# A helical minibinder against a DUF2913 family protein

The target is a DUF2913 family protein from Enterobacterales, possibly a single domain of it.

Target sequence: MSQTITRKTGHFAWCALVALHLARREGLVQSDMQKNLFLIRWLATAKKQRRFDRDVTPDIDWLLQQGRTLGSRAKLPQKLDYLYRSCTGALHEQSDLFRLTYALESAKEAGFAYQLLSDKSWHRRHAVSPDTLSNTICLSKNALEQAFDTDGHQTAHLPVKIGGDIAALAELLTQCGWQLITTDNPPLYLLLTLINPSISAG

Starting binder sequence: MLSAEEKVYKIADKLPKISDGDPPDAQIEVAFEINDLINKIRKSYSNEELIKILEYLKRRAKSRYLKEFIQELIEIYESS

A model of the two together, with the target as the first chain:
């Protein structure tokens, strides 16, 4: 039984849902029929570019075939949500905080270590040295508690300290629905959710 | 360079030629053209102007799928 296929399918479905949410944030996609059109084009592009493992190709092909059966009846966002939830056990109404933990687990699978630091460790000594080649993300316990409300929705930028390949991590985090924002004080960065952010000014 | 008005007229010429009996892919392709046009011009046109364009296109459409799609777009800009 293929636990690896289940993870690959879950990752694929998440990437599609993130892409849809980014398009909605930009105002490009608002109606149900626009969502289906967006996903048809996204799926076709992802297949053509071989963006995902070939074990996922049957799911992509099935979704494209469904999408070409006329508009809203395809229900592509719902089908992708079902695949994601079935493969990861995640609930559809998950908080930003839960989605952050998923993104950090995805980064861990890609070879980035993360550390949750006490306030003492965070303020006195960088947990991440600028001179290291290790891919590491450091988070503060207090900052994590302050950046999210009691429902787990993000209400403030989340400070993080990062060593290693910043560009690779930024790309991975963007694929998981998180924007990595530079600051004037390396190795300090800010994380902001790209999915329904409550602090995004229009 | 093809103006927004020229693109509207090109789509408008296609709409009466596409009906419910045509393959789904043909209907969807016209929906892509409409969506791409509207997304391209929405920063330059007011909601009122966009609604007028969409109402013109809807009157020319014969496909129920395309009429419904255009109506969804109209409702977006009416509520904005």
């Amino acid at each position: 039984m293929s636990q690896t296929i289940t993870r690959k399918t879950g990752h694929f479905a998440w990437c599609a849902l993130v892409a849809l949410h980014l398009a909605r944030r930009e105002g490009l996609v608002q109606s149900d029929m626009q969502k289906n059109l967006f996903l048809i084009r996204w799926l076709a592009t992802a297949k053509k570019q071989r963006r995902f493992d070939r074990d996922v190709t049957p799911d992509i092909d099935w979704l494209l075939q469904q999408g070409r059966t006329l508009g809203s009846r395809a229900k592509l966002p719902q089908k992708l949500d079902y695949l994601y939830r079935s493969c990861t056990g995640a609930l559809h109404e998950q908080s930003d905080l839960f989605r952050l933990t998923y993104a950090l687990e995805s980064a861990k699978e890609a070879g980035f270590a993360y550390q949750l630091l006490s306030d003492k460790s965070w303020h006195r000594r960088h947990a991440v040295s600028p001179d290291t080649l290790s891919n590491t993300i450091c988070l503060s316990k207090n900052a994590l508690e302050q950046a999210f409300d009691t429902d787990g929705h993000q209400t403030a930028h989340l400070p993080v300290k990062i060593g290693g390949d910043i560009a690779a991590l930024a790309e991975l985090l963007t694929q998981c629905g998180w924007q990595l924002i530079t600051t004037d004080n390396p190795p300090l960065y800010l994380l902001l959710t790209l999915i329904n952010p409550s602090i995004s000014a229009g | 360079m093809l103006s927004a008005e020229e693109k509207v007229y090109k789509i408008a010429d296609k709409l009466p030629k596409i009906s419910d009996g045509d393959p789904p892919d043909a209907q969807i392709e016209v929906a892509f053209e409409i969506n791409d046009l509207i997304n391209k011009i929405r920063k330059s046109y007011s909601n009122e102007e966009l609604i007028k364009i969409l109402e013109y296109l809807k009157r020319r459409a014969k496909s129920r799928y395309l009429k419904e799609f255009i109506q969804e777009l109209i409702e977006i800009y009416e509520s904005s």

The target site combines helical residues, including nonpolar M33, L37 and I40, polar Q34, and basic R41 and R68, with loops bearing L28, Q30, S31, L70 and G71. The 80-residue binder meets it with helices 2 and 4. All structures and binding effects described here are computed, not measured. Each step mutates the best design so far, called the parent.

## Helices 4 and 1

Mutating E to P at position 68 is expected to weaken binding. Either residue only grazes target M33, but binder Y65 loses target G71, and binder R42 loses its hydrogen bond to the target G27 backbone. Proline lacks a backbone NH and may distort helix 4.

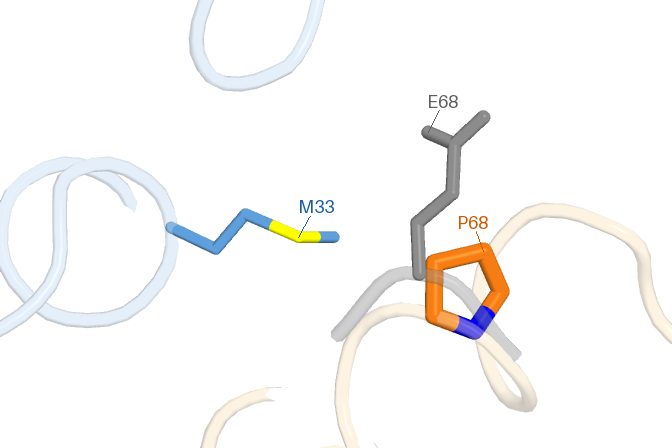
E to P at position 68 beside M33, with the old side chain gray, the new one orange and the target's residues blue. Here and below, any dashes link polar atoms that lie close in one sampled model; the description keeps to bonds found in a majority of the models.

For V to A at position 8, predicted binding is much lower, and no reliable complex emerges. This helix 1 valine has no lasting contact with the target, so the interface offers no explanation; it may support the binder's own fold.

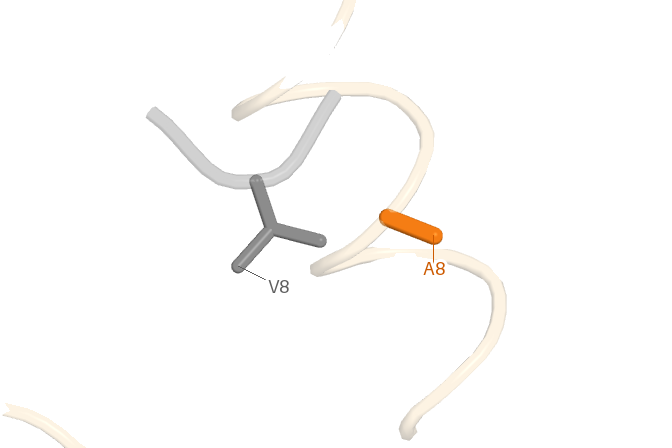
V to A at position 8, with no target residue near enough to draw.

## The faces of helices 2 and 4

The next variant combines F to I at position 32, N to S at 35 and D to E at 36, and its affinity probably sinks far below the parent's. In the parent, F32 lies against target L37, I40 and R41, N35 hydrogen-bonds to target Q34, and D36 forms a salt bridge with R41. The variant cannot be placed with confidence, and no single mutation can be blamed.

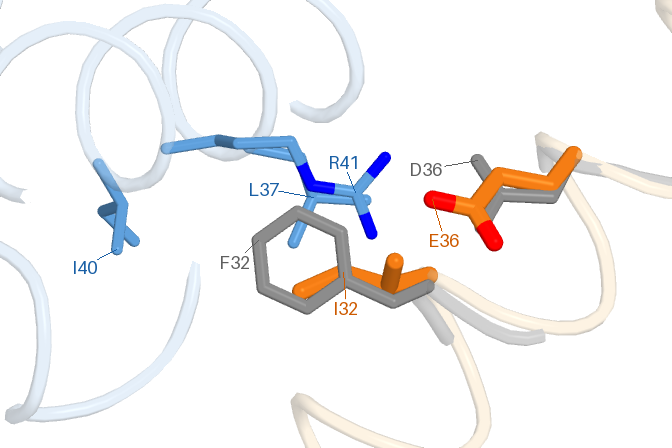
F to I at position 32 and D to E at 36, laid onto the parent's pose near target L37, I40 and R41.

With F to L at position 32 alone, predicted binding goes down sharply, again without a dependable pose. Leucine remains hydrophobic but lacks the broad, flat ring that presumably lets phenylalanine cover target L37 and I40 together with R41.

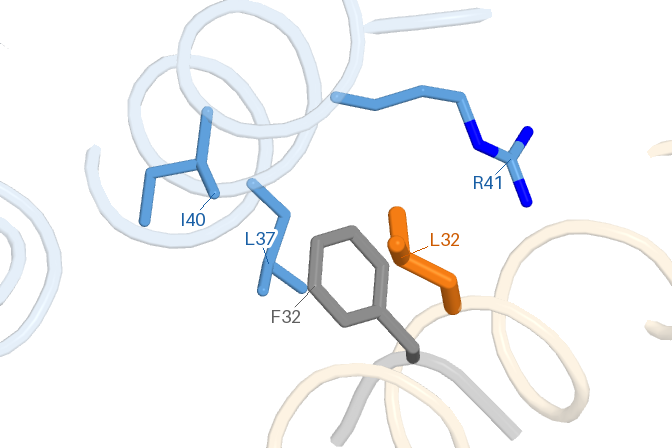
F to L at position 32, with target L37, I40 and R41.

If D becomes E at position 25, A becomes L at 31 and E becomes F at 72, affinity will probably decrease greatly. The parent's D25 rests on target R68 and its A31 on L37, while its E72 hydrogen-bonds to target S31 and the M33 backbone. A phenyl ring cannot make those bonds, but the variant's placement is uncertain and the mutations' effects are confounded.

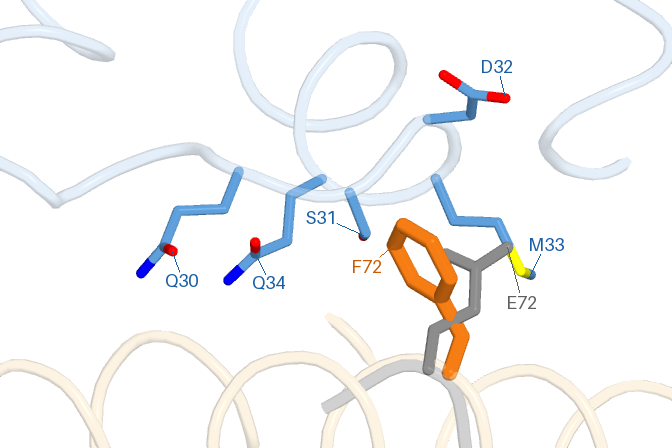
E to F at position 72, laid onto the parent's pose near target S31, M33 and Q34.

The variant with P to W at position 24, I to Y at 28 and Y to M at 65 has far lower predicted affinity than the parent. The original residues collectively cover target M33, R68, L70 and G71. No convincing complex forms; the new rings may crowd this patch, or the Y65 ring may be missed.

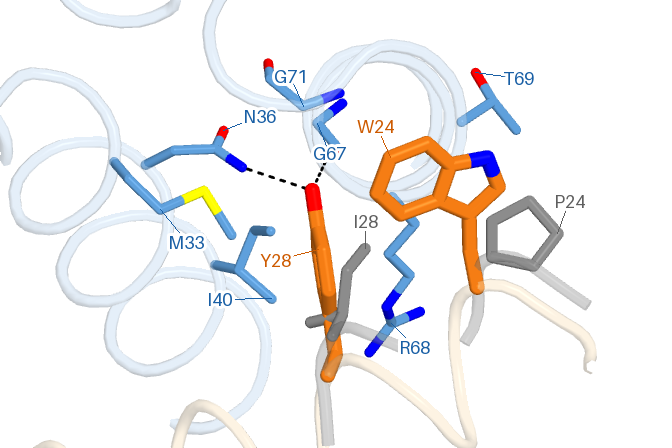
I to Y at position 28 and P to W at 24, near target I40, G67, R68 and T69.

On its own, A to L at position 31 is expected to weaken binding severely, leaving no trustworthy pose. Alanine's methyl group already reaches target L37, suggesting little room for a larger side chain.

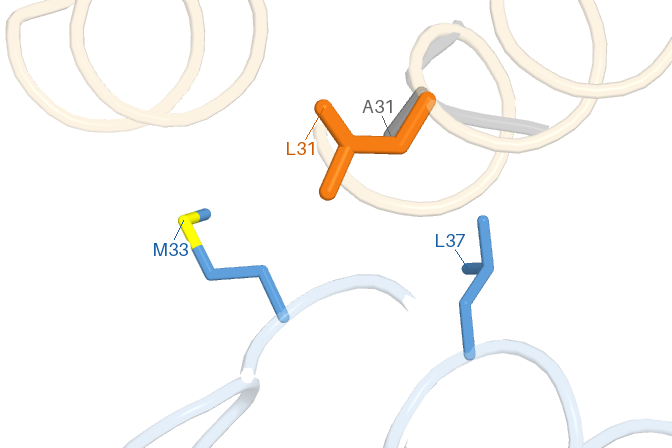
A to L at position 31, with target M33 and L37.

## The binder's C-terminus and target Q30

For I to V at position 76, predicted binding is higher, and this variant becomes the parent. Both residues sit against target Q30, and binder R42 gives up its hydrogen bond to the target G27 backbone. These contacts do not explain the gain, though the shorter side chain may fit more easily.

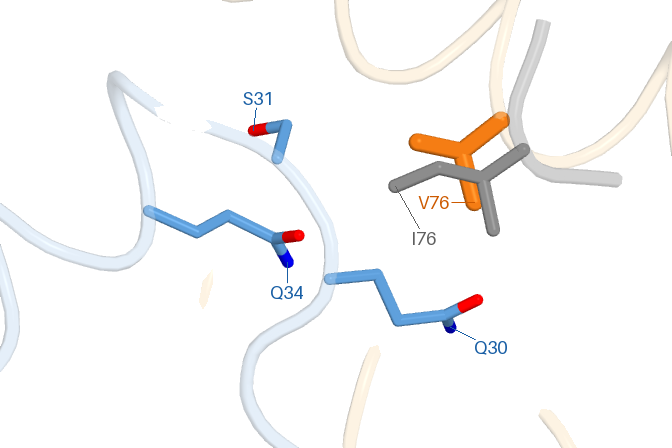
I to V at position 76, with target Q30, S31 and Q34.

With S to Q at position 80, affinity probably rises above the parent's, and this mutation is also kept. The terminal serine has no persistent partner, whereas glutamine hydrogen-bonds to target Q30, plausibly because its amide reaches farther. Binder D25 also settles against target R68.

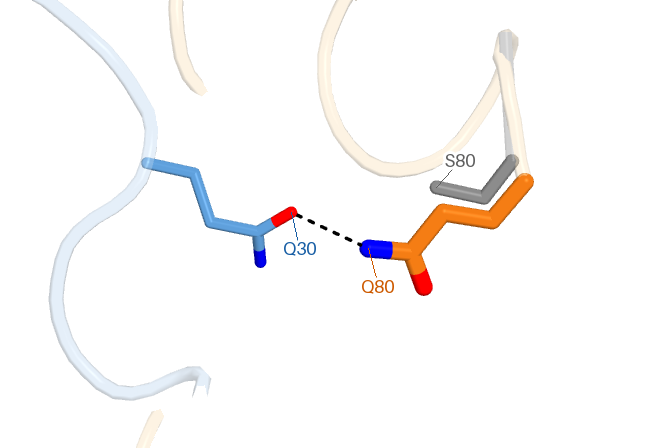
S to Q at position 80, with target Q30.

## Helix 2 from target L37 to the R68–L70 patch

When A to L at position 31 is tried on the new parent, predicted binding goes down steeply. This time a pose is available: leucine still touches target L37, but binder P24 leaves target R68 and L70, and binder I28 trades L70 for R68. The extra bulk seems to shift helix 2.

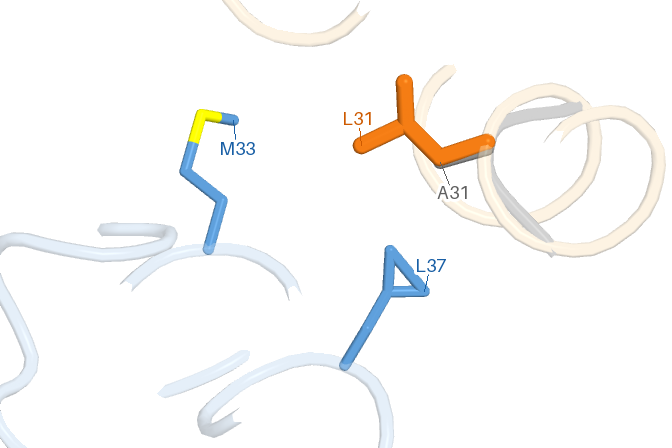
A to L at position 31 in the updated parent, with target M33 and L37.

If F becomes H at position 32, affinity will probably decrease greatly. Histidine keeps target L37 and R41 but loses I40. Binder P24 and D25 come away from the R68–L70 patch, although I28 gains R68. Together with the leucine result, this suggests that the position needs a ring that is both large and nonpolar.

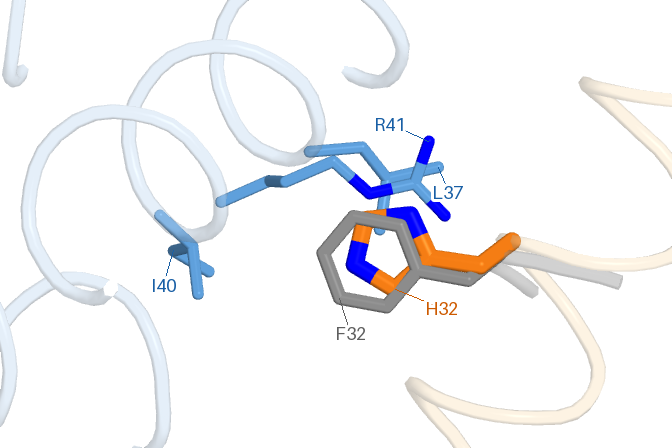
F to H at position 32, with target L37, I40 and R41.

The variant with I to L at position 28, L to K at 50 and R to K at 59 has higher predicted affinity and becomes the parent. The new leucine retains target L70 and adds I40, its different branching perhaps helping it span them. Binder Q27 gains L70, and binder R42 moves from target G27 to target L28. Positions 50 and 59, in helix 3, have no lasting target contact before or after. Position 28 is thus the likeliest contributor, but no variant isolates it.

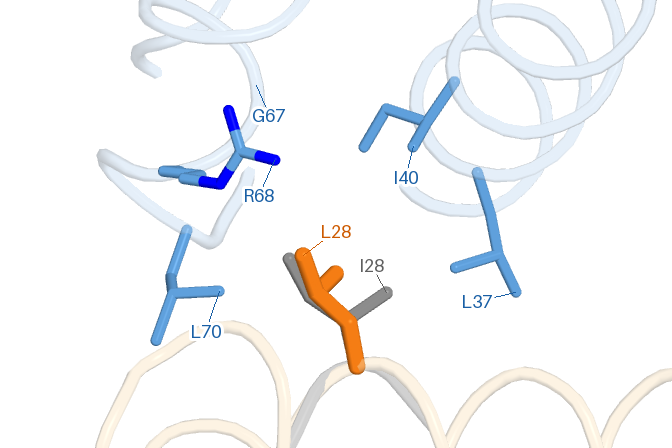
I to L at position 28, with target L37, I40, R68 and L70.

Mutating D to N at position 25 is expected to weaken binding greatly. In this parent, aspartate forms a salt bridge with target R68; neutral asparagine only brushes it. Binder L28 picks up R68, but binder P24 loses R68 and L70, and Q27 loses L70. The charge pair appears to anchor this end of the helix.

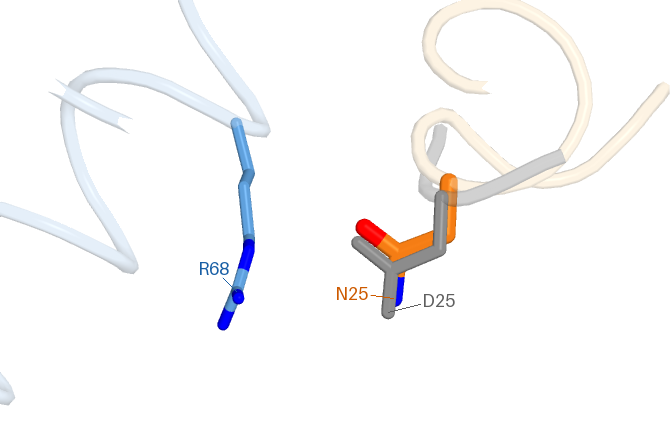
D to N at position 25, with target R68.

For Q to W at position 27, predicted binding is much lower. Glutamine lies on target L70, whereas tryptophan meets G71. Binder P24 slides from target R68 and L70 to T69, and binder L28 touches R68 in place of D25. The bulky indole probably displaces its neighbors.

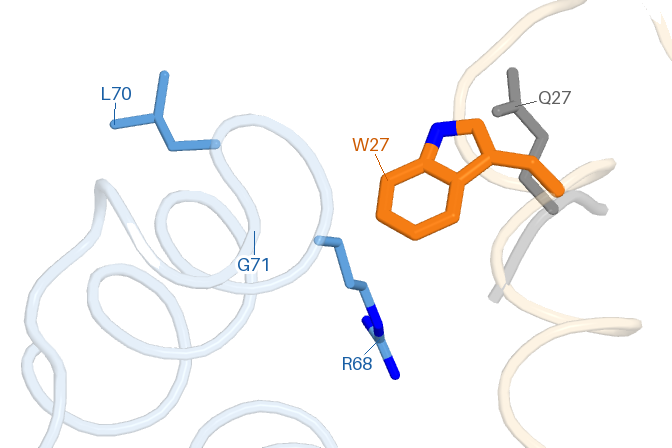
Q to W at position 27, with target R68, L70 and G71.

## The target's L28–Q30 loop

With Y to I at position 77, affinity probably sinks below the parent's. Tyrosine barely reaches target Q30, and isoleucine has no steady partner. Binder D25, R42 and E68 lose their packing against target R68, L28 and M33, respectively, so the effect may be indirect, through the binder's own structure.

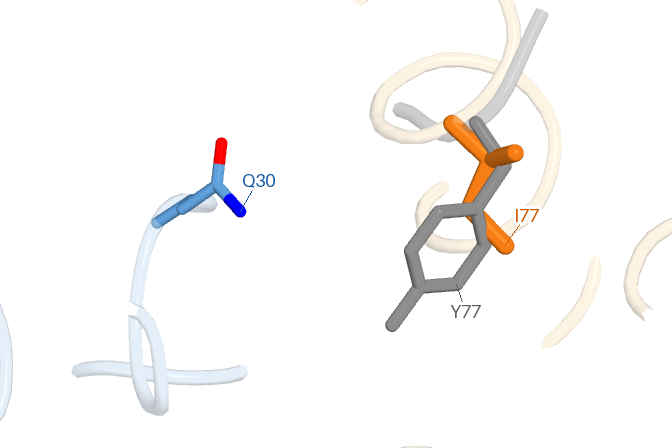
Y to I at position 77, with target Q30.

When N becomes H at position 39, predicted binding goes down. Histidine keeps the contact with target L28 and adds a hydrogen bond to its backbone, but binder N35 loses target L37 and binder R42 loses target L28. The new bond apparently fails to repay the disturbed packing.

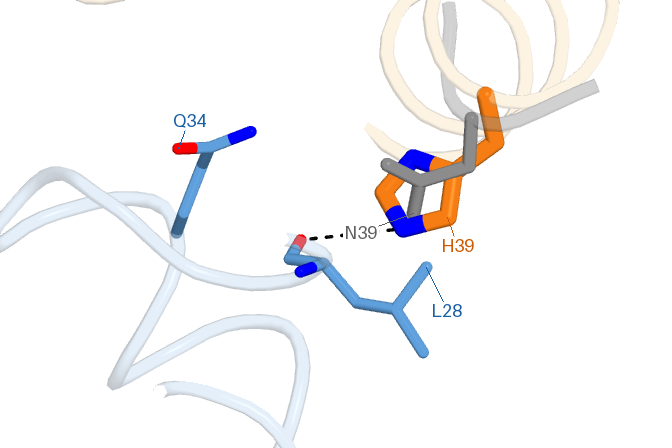
N to H at position 39, with target L28 and Q34.

## The resulting interface

The best design carries I to L at position 28, L to K at 50, R to K at 59, I to V at 76 and S to Q at 80. Its interface is modelled confidently, and its predicted binding is far better than the starting design's.

Final binder sequence: MLSAEEKVYKIADKLPKISDGDPPDAQLEVAFEINDLINKIRKSYSNEEKIKILEYLKKRAKSRYLKEFIQELIEVYESQ

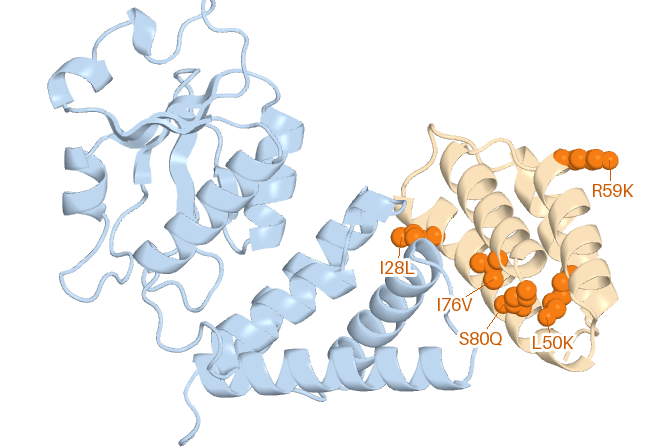
The whole final complex, with the target pale blue, the binder pale orange and side chains that differ from the start as orange spheres.

On helix 2, the predictions favor a small A31 against target L37, a large nonpolar F32 ring across target L37, I40 and R41, and an acidic D25 beside target R68. Binder P24, Q27 and L28 complete the packing around target L70, while N35 and D36, never changed singly, pair with target Q34 and R41.

On helix 4, the favored design covers target M33 with Y65 and F69 and hydrogen-bonds to target S31 and the M33 backbone through E72, although these roles are not tested individually. Target Q30 is best served by a compact valine at binder position 76 and a glutamine amide at 80.

The predictions disfavor added bulk at binder positions 27, 31 and 39, a smaller or more polar residue at 32, loss of charge at 25, and proline at 68. They also favor keeping binder V8 and Y77, which matter despite having little or no contact with the target.